Target, a putative pre-16S rRNA nuclease: MSRILAIDYGKKRTGVAVTDVLQIIANGLTTVPTHQLLDFILKYVEKEPVERIIVGHPKQMNNQESENMRNIVPFVNQLRKKIPDIPVEFVDERFTSVLAHQAMLDGGLKKKDRQNKALVDEISATIILQSYLESKKYI

Starting binder, a nanobody (VHH): EVQLVESGGGLVQPGGSLTLSCAASGFDFFHYNMAWYRQAPGKKRELVAGINIIGLTRYMDSVKGRFTISRDNAKNSVYLQMNSLRAEDTAVYYCAASKFGSEDQSWGQGTLVTVSS

Backbone model:
């Protein structure tokens, strides 16, 4: 068993989360400029054992949903070509930024943190990853 | 400086219960994931349970249904409720903290749990 990596793919910024090697804790890893995302993942999987990559399905904006999917599909195709031994799986995570914001409010984070775009992106990726891990408990 | 102080360990009979506490100071508790690890004599330290900054929990398989991790952000504390204790749960239990977005961990000094007749 090794790490699972999750990304909340955005047009300009992508939030990244990762588990420990036992897949118990989902933790934010970083936020990267999306144009650097492929190189980041390739470097990460050379250094750390990753068994699966989870890509969030962007559903937040009507007109930009189609535009973002046009960018995500070529990215995932490149990723599968470069690291064919690591499965890449889409998950349908609507409103991930809204859920991240609500979770921060419920947990008592300050307004400064809730306005931190990088932190929001990393928490969004963490929500995607945690949800995936919980769905596997039932399968 | 991150400081973690565990308490609540002791001797308990099989089938018994204990609550471990970890008091945290020296950092912004909310921005840290918290976990309990344990180490039995002659064994490697193993992750028992974790709780992240948004309150989501996970457990190692052998403790699921028996142990519950929780956190109280107002008291800067994390807890491990241990029910239906077994001899194999005998270990030193450590509280651990890692800042969200970092894999570096800080550790407490541990509290001993002994499960014996």
């Amino acid at each position: 068993m090794s790490r699972i990596l999750a990304i909340d793919y955005g047009k300009k910024r992508t939030g990244v989360a990762v588990t420990d090697v036992l897949q118990i804790i989902a933790n934010g890893l970083t936020t990267v400029p999306t144009h650097q995302l492929l190189d980041f993942i390739l470097k990460y999987v050379e250094k750390e054992p990753v068994e699966r990559i989870i890509v969030g399905h962007p559903k937040q904006m009507n007109n930009q949903e189609s535009e973002n999917m046009r960018n995500i599909v070529p990215f995932v195709n490149q990723l599968r070509k470069k690291i064919p031994d690591i499965p890449v799986e889409f998950v349908d995570e609507r409103f991930t930024s809204v859920l991240a914001h609500q979770a921060m409010l419920d947990g008592g984070l300050k307004k400064k943190d809730r306005q931190n775009k990088a932190l929001v992106d990393e928490i969004s990726a963490t929500i995607i990853l945690q949800s995936y891990l919980e769905s596997k408990k039932y399968i | 400086e991150v400081q973690l102080v565990e308490s609540g360990g002791g001797l308990v009979q099989p089938g018994g219960s204990l609550t471990l506490s970890c008091a945290a100071s020296g950092f912004d508790f909310f921005h840290y994931n918290m976990a309990w690890y344990r180490q039995a004599p002659g064994k490697k330290r193993e992750l028992v349970a974790g709780i992240n900054i948004i309150g989501l929990t996970r457990y190692m398989d052998s403790v699921k249904g028996r142990f519950t991790i929780s956190r109280d952000n107002a008291k800067n504390s994390v807890y491990l409720q241990m029910n239906s204790l077994r001899a194999e749960d005998t270990a030193v239990y450590y509280c651990a903290a890692s800042k969200f977005g970092s894999e570096d961990q800080s550790w407490g000094q541990g509290t001993l749990v002994t499960v014996s007749s």

Residues are numbered sequentially along each chain, not by an antibody scheme. All structures and effects on binding described here came from computation rather than measurement.

The site comprised a loop and strand of the target around Gln23–Gly28, a helical surface running from Leu119 to Glu134, and a patch spanning Ala103–Asp113. In the starting model, the binder's CDR1 met that patch, while CDR2 lay on the helical surface and reached the loop. CDR3 sat against the strand and helix, with binder Glu103 forming a salt bridge to target Arg3.

## Mutant 1: Ile54→Trp

Ile54→Trp was predicted to make binding weaker than in the starting design, which remained the current lead. In CDR2, Ile54 had rested against the hydrophobic target residues Ala103, Ile123 and Ile127. The mutant could not be placed reliably on the target, possibly because the indole was too large for this space between helices.

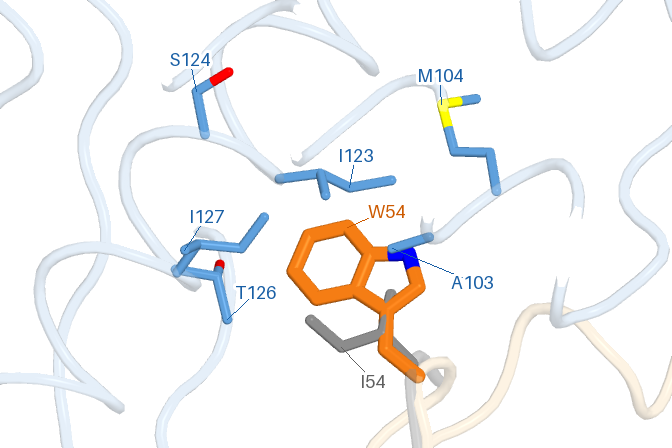
Ile54→Trp overlaid on the earlier design's pose near target Ala103, Ile123 and Ile127, with the old side chain in gray, the new one in orange and target residues in blue. Only one of the repeated predictions is pictured each time, with dashes for its possible hydrogen bonds; a bond that most other predictions lack is treated as absent in the text.

## Mutant 2: Phe100→Leu

With Phe100→Leu in place, modelled binding was weaker than for the current lead, and phenylalanine was kept. This CDR3 ring had spanned target Asn27 and Gly28 on the strand and Leu119, Glu122 and Ile123 on the helix. No dependable pose emerged with leucine, which, although hydrophobic, may have lacked the breadth to cover both surfaces.

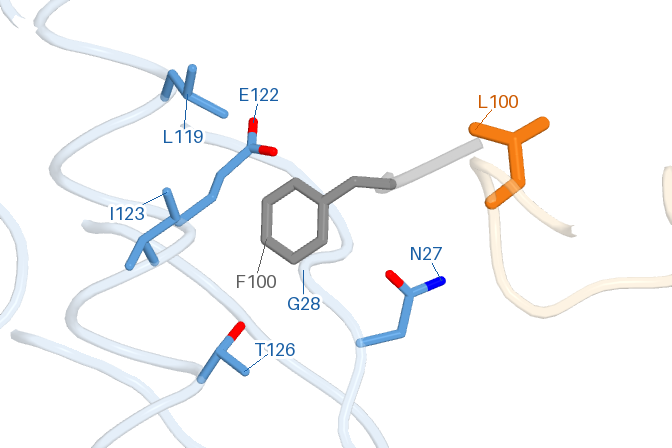
Phe100→Leu overlaid on the earlier design's pose, with target Asn27, Gly28, Leu119, Glu122 and Ile123.

## Mutant 3: Phe30→Gln

The Phe30→Gln mutant was predicted to perform on par with the current lead and was not carried forward. Phe30, in CDR1, had lain against target Gly107 and Leu109, whereas glutamine only grazed Gly108, Leu109 and Asp113. The binder's framework residue Asn73 lost its hydrogen bond to the target Gly107 backbone. In possible compensation, binder Ile54 reached target Met104, and binder Glu103 gained packing with target Leu29 and a hydrogen bond to Tyr44.

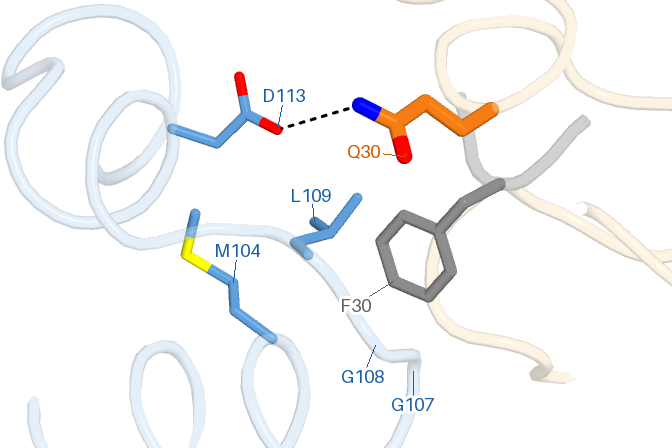
Phe30→Gln beside target Gly107, Gly108, Leu109 and Asp113.

## Mutant 4: Phe30→Thr

According to the prediction, Phe30→Thr would make binding far stronger, and this mutant became the current lead. Threonine merely brushed target Gly107, Gly108 and Leu109, where the ring had packed. Elsewhere, binder Asn33 gained contact with target Ile25, and binder Asn52 formed a hydrogen bond to the target Ala26 backbone. However, binder Arg58 lost its bond to the target Ile24 backbone and its contact with Gln130, and the backbone bond between binder Gly101 and target Gly28 disappeared. A small, β-branched residue may have let the loops settle in a way that the longer glutamine did not, but the contacts did not explain the size of the gain.

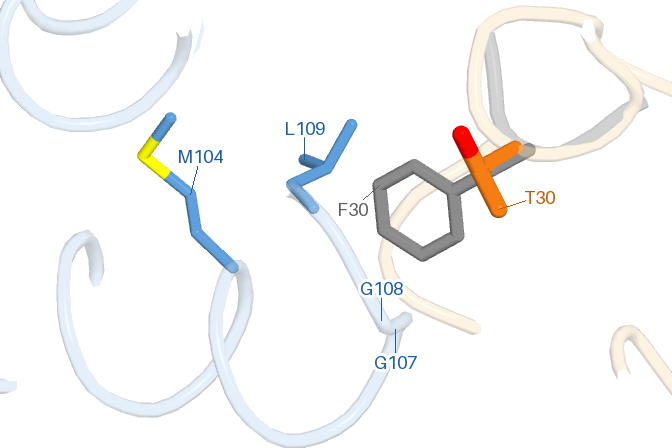
Phe30→Thr beside target Gly107, Gly108 and Leu109.

## Mutant 5: Arg58→Phe

Once Arg58→Phe was introduced, the binder was expected to hold the target far more loosely, so arginine stayed. In CDR2, Arg58 had donated a hydrogen bond to the target Gln23 backbone while lying against Ile24 and Leu133. The mutant gave no trustworthy pose. A phenyl ring offers nonpolar surface, but presumably could not replace the flexible reach and polar tip of arginine.

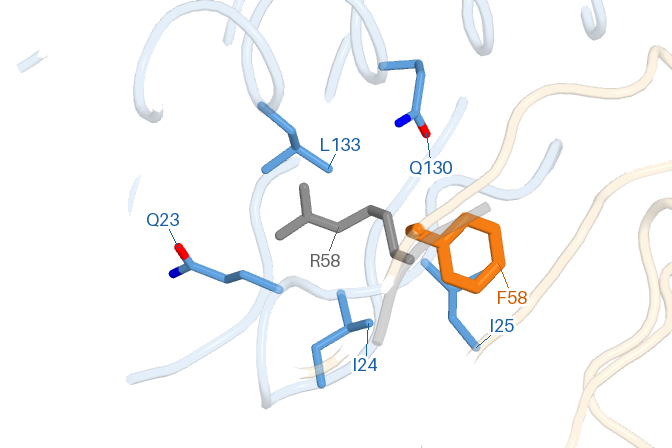
Arg58→Phe with target Gln23, Ile24 and Leu133.

## Mutant 6: Gly50→Glu, Ile54→Leu, Leu56→Ile

Together, Gly50→Glu, Ile54→Leu and Leu56→Ile made computed binding far weaker, and none was retained. Within CDR2, Gly50 had skimmed target Ile24 and Ile25, Ile54 had contacted target Ala103 and Ile127, and Leu56 had met target Gln130 and Glu134. The mutant's placement was uncertain. Glutamate may have forced bulk and charge against a hydrophobic loop, although its effect could not be separated from the altered branching at positions 54 and 56.

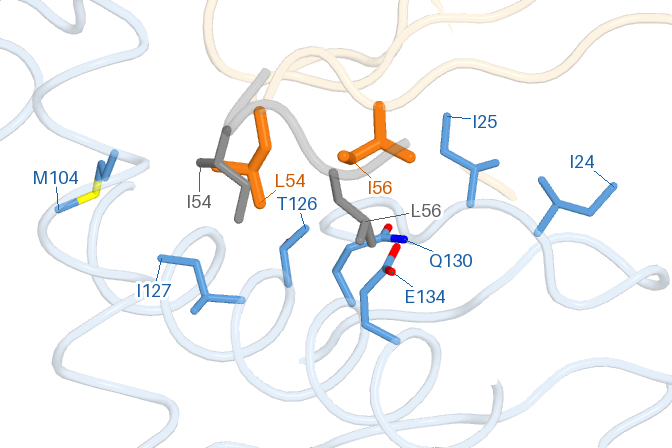
Ile54→Leu and Leu56→Ile with target residues including Ile127, Gln130 and Glu134.

## Mutant 7: Asn52→Ser, Leu56→Phe, Tyr59→Asp

With Asn52→Ser, Leu56→Phe and Tyr59→Asp in place, predicted binding was far weaker than for the current lead, which was kept. The shorter Ser52 lost the hydrogen bond to the target Ala26 backbone, and Asp59 lost tyrosine's faint contact with target Ile24. Phe56 lay against target Ile127 and Gln130, where leucine had met Gln130 and Glu134. Binder Ile54 regained target Ile123 and binder Arg58 regained its bond to the Ile24 backbone, while binder Asn33 parted from target Ile25. The missing bond at position 52 was a plausible contributor, but no substitution was isolated.

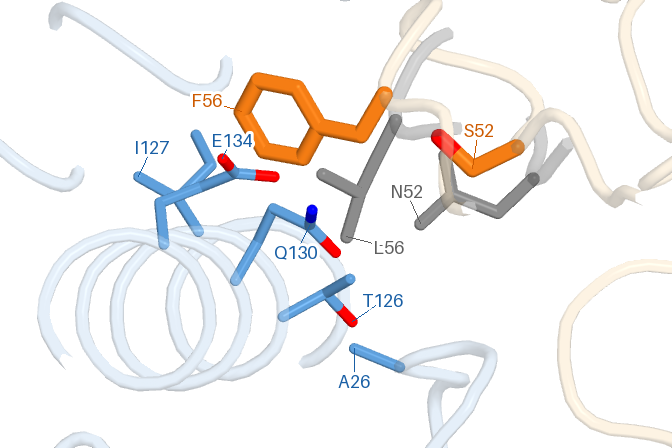
Leu56→Phe and Asn52→Ser with target Ala26, Ile127, Gln130 and Glu134.

## Mutant 8: Thr30→His, Leu56→Tyr, Gly101→Ser

The mutant combining Thr30→His, Leu56→Tyr and Gly101→Ser performed far worse than the current lead in the prediction and was set aside. It adopted a different pose, in which His30 pressed against target Leu109 and Leu119, replacing threonine's light contacts, and Tyr56 kept leucine's partners, Gln130 and Glu134. In CDR3, the Gly101 backbone had hydrogen-bonded to target Asn27, whereas Ser101 only grazed target Glu48. Glycine allows backbone shapes that serine disfavors, so the loop may have shifted, although any of the substitutions could have contributed.

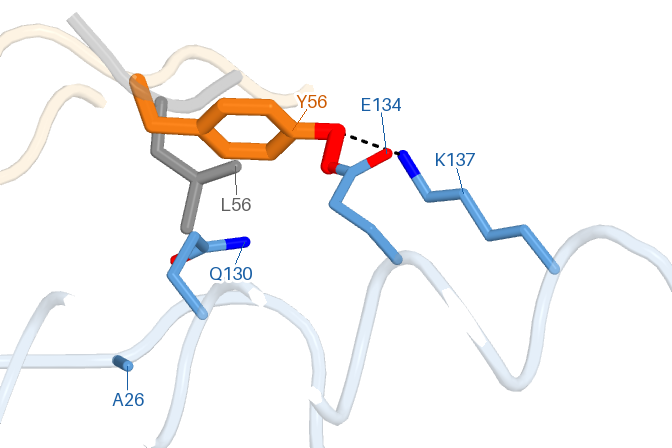
Leu56→Tyr with target Ala26, Gln130, Glu134 and Lys137.

## Mutant 9: His31→Leu

The model indicated that His31→Leu would make binding stronger, and the substitution joined Thr30 in the current lead. His31, in CDR1, had contacted target Leu109 and Asp113 and hydrogen-bonded to the latter. Leucine kept both neighbors without that bond, and the binder's framework residue Leu47 lost contact with target Ile25. A better hydrophobic match to Leu109 may have outweighed a hydrogen bond for which water could compete.

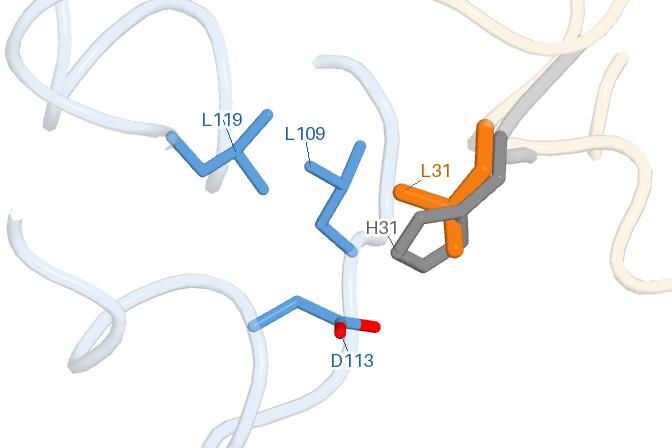
His31→Leu with target Leu109, Asp113 and Leu119.

## Mutant 10: Tyr59→Phe

Once Tyr59→Phe was introduced, the binder was predicted to hold the target about as before, and the current lead was unchanged. Either ring at this CDR2 position made only glancing contact with target Ile24, suggesting that the hydroxyl contributed little.

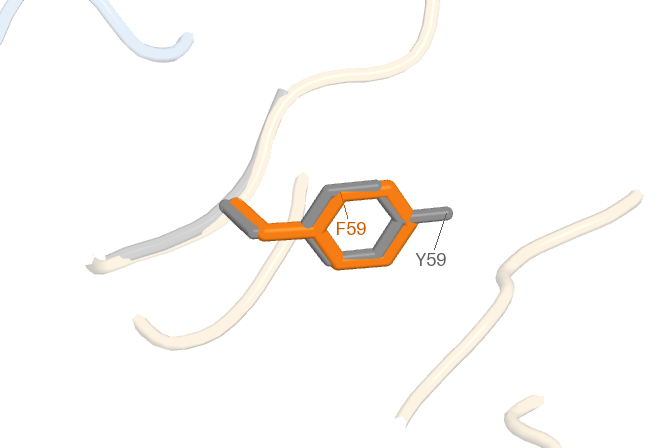
Tyr59→Phe, with no target residue close enough to be drawn.

## Mutant 11: Asn52→Asp

Asn52→Asp made modelled binding far weaker and was not kept. Asn52 had hydrogen-bonded to the target Ala26 backbone, and no reliable pose was found with aspartate. The side chains are similar in shape, but a carboxylate cannot donate a hydrogen bond and is costly to bury. A need for the amide would also fit the result with serine in mutant 7.

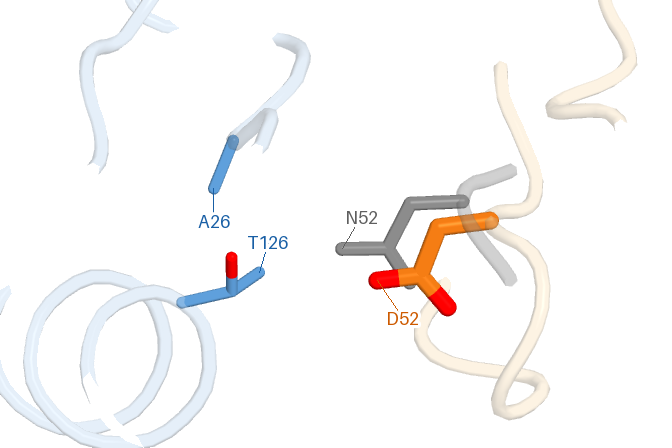
Asn52→Asp with target Ala26 and Thr126.

## Mutant 12: Arg58→Leu

With Arg58→Leu in place, computed binding was far weaker than for the current lead, and arginine was again retained. It had bonded to the target Gln23 backbone and lain along Gln23, Ile24 and Leu133, whereas the mutant could not be positioned with confidence. Together with the phenylalanine result, this suggested that hydrophobic contact alone was insufficient here.

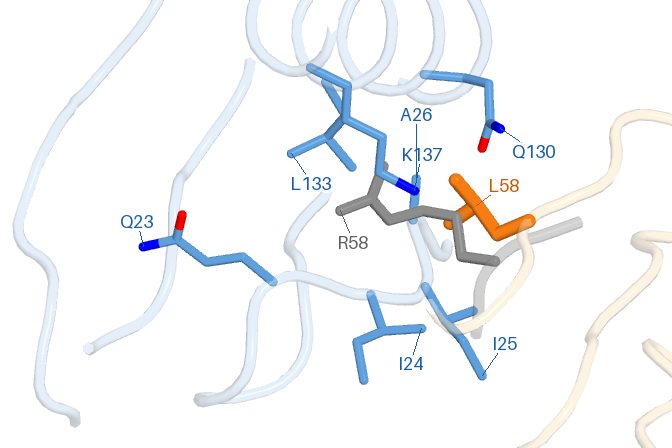
Arg58→Leu with target Gln23, Ile24, Gln130 and Leu133.

## Mutant 13: Asn33→Trp

The Asn33→Trp mutant was predicted to perform far worse than the current lead and was dropped. In CDR1, Asn33 had sat against target Ile25 and hydrogen-bonded to Asn27. Tryptophan yielded no convincing pose, perhaps because it crowded the strand and could not reproduce the small amide's bond.

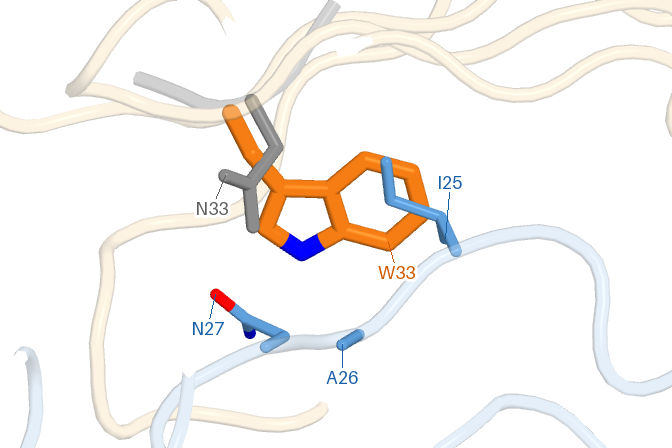
Asn33→Trp with target Ile25, Ala26 and Asn27.

## Mutant 14: Tyr59→Pro

By the prediction, Tyr59→Pro would make binding weaker, so the current lead stood. Proline lost the marginal contact with target Ile24, while binder Ile54 and Arg58 lost packing against target Thr126 and Gln23, respectively. Since phenylalanine had been tolerated, loss of the aromatic ring or proline's backbone constraint may have disturbed the rest of CDR2.

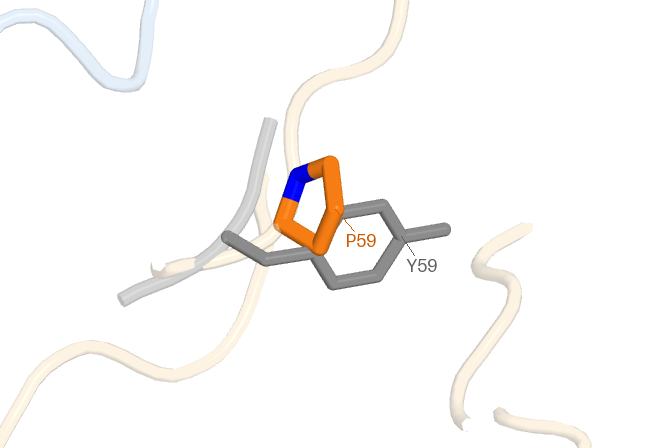
Tyr59→Pro, with no target residue near enough to be shown.

## Mutant 15: Thr30→Leu, Met34→Trp, Phe100→Asn

Once Thr30→Leu, Met34→Trp and Phe100→Asn were introduced, the binder was expected to bind far more loosely, and none was carried forward. Thr30 had rested on target Gly108 and Leu109, Met34 had brushed target Ile25, and Phe100 had stretched from the target's strand to its helix, including Thr126. No pose could be assigned with confidence. Losing the ring was a likely cost, given mutant 2, but the added bulk in CDR1 could also have mattered.

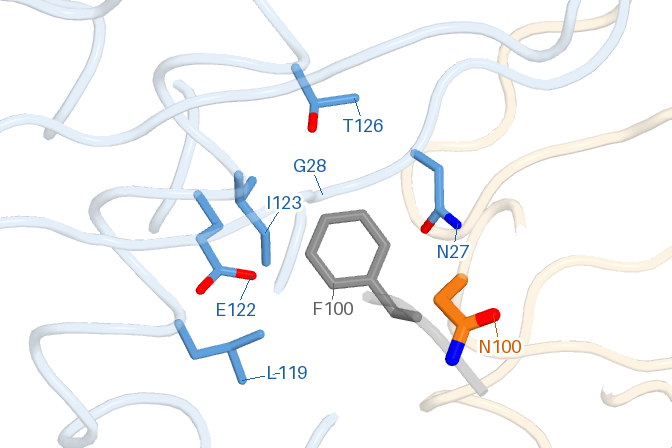
Phe100→Asn overlaid on the earlier design's pose, with target Asn27, Gly28, Leu119, Glu122, Ile123 and Thr126.

## Mutant 16: Leu56→Phe, Tyr59→Phe, Gln105→Trp

Together, Leu56→Phe, Tyr59→Phe and Gln105→Trp made predicted binding stronger, and all entered the current lead. Phe56 kept leucine's contacts with target Gln130 and Glu134 and added Ala26 and Leu133. In CDR3, Trp105 lay against target Ile25, where glutamine had made no lasting contact. Phe59 still only grazed target Ile24, and binder Ile54 exchanged target Thr126 for Ile123. Because Tyr59→Phe alone had been neutral, the gain probably came from broader aromatic packing at position 56, 105 or both. Phe56 had also appeared in mutant 7, so it did not ensure improvement.

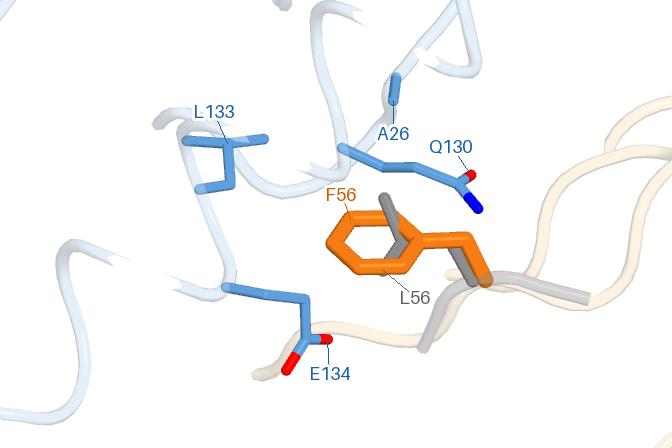
Leu56→Phe with target Ala26, Gln130, Leu133 and Glu134.

## Overall design and target preferences

Mutant 16 ranked highest overall: EVQLVESGGGLVQPGGSLTLSCAASGFDFTLYNMAWYRQAPGKKRELVAGINIIGFTRFMDSVKGRFTISRDNAKNSVYLQMNSLRAEDTAVYYCAASKFGSEDWSWGQGTLVTVSS

It differed from the start by Phe30→Thr, His31→Leu, Leu56→Phe, Tyr59→Phe and Gln105→Trp. It was predicted to bind far better than the starting design, and its interface was modelled with confidence.

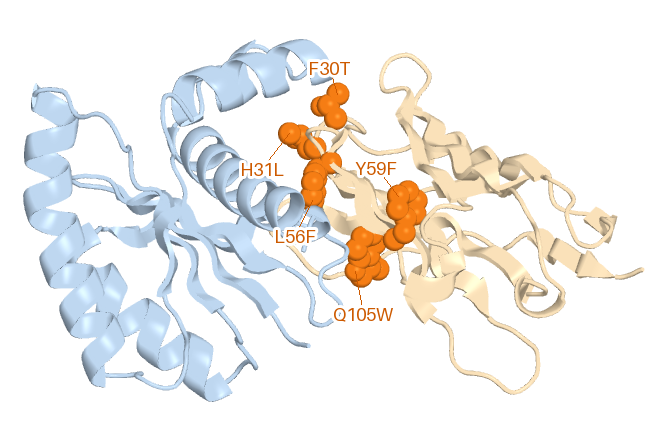
The final complex, with the target in pale blue, the binder in pale orange and side chains that differ from the start as orange spheres.

Along the target's loop and strand, the predictions favored specific hydrogen-bonding partners on the binder: small neutral amides at positions 33 and 52, and arginine at 58. The backbone bonds from binder Gly101 and Ser102 to target Asn27 and the salt bridge from binder Glu103 to target Arg3 also persisted, although none was tested alone. Against the helices, the favored binder residues were phenylalanine at 100 and isoleucine at 54. Near target Leu109, they were a small threonine at 30 and a hydrophobic leucine at 31. Aromatics at 56 and 105 were favored in combination, and position 59 accepted tyrosine or phenylalanine.

The predictions argued against tryptophan at 33 or 54, negative charge at 52, purely hydrophobic residues at 58, proline at 59, and smaller, non-aromatic side chains at 100. Overall, they favored added hydrophobic contact where it left the hydrogen bonds to the target's loop and strand intact.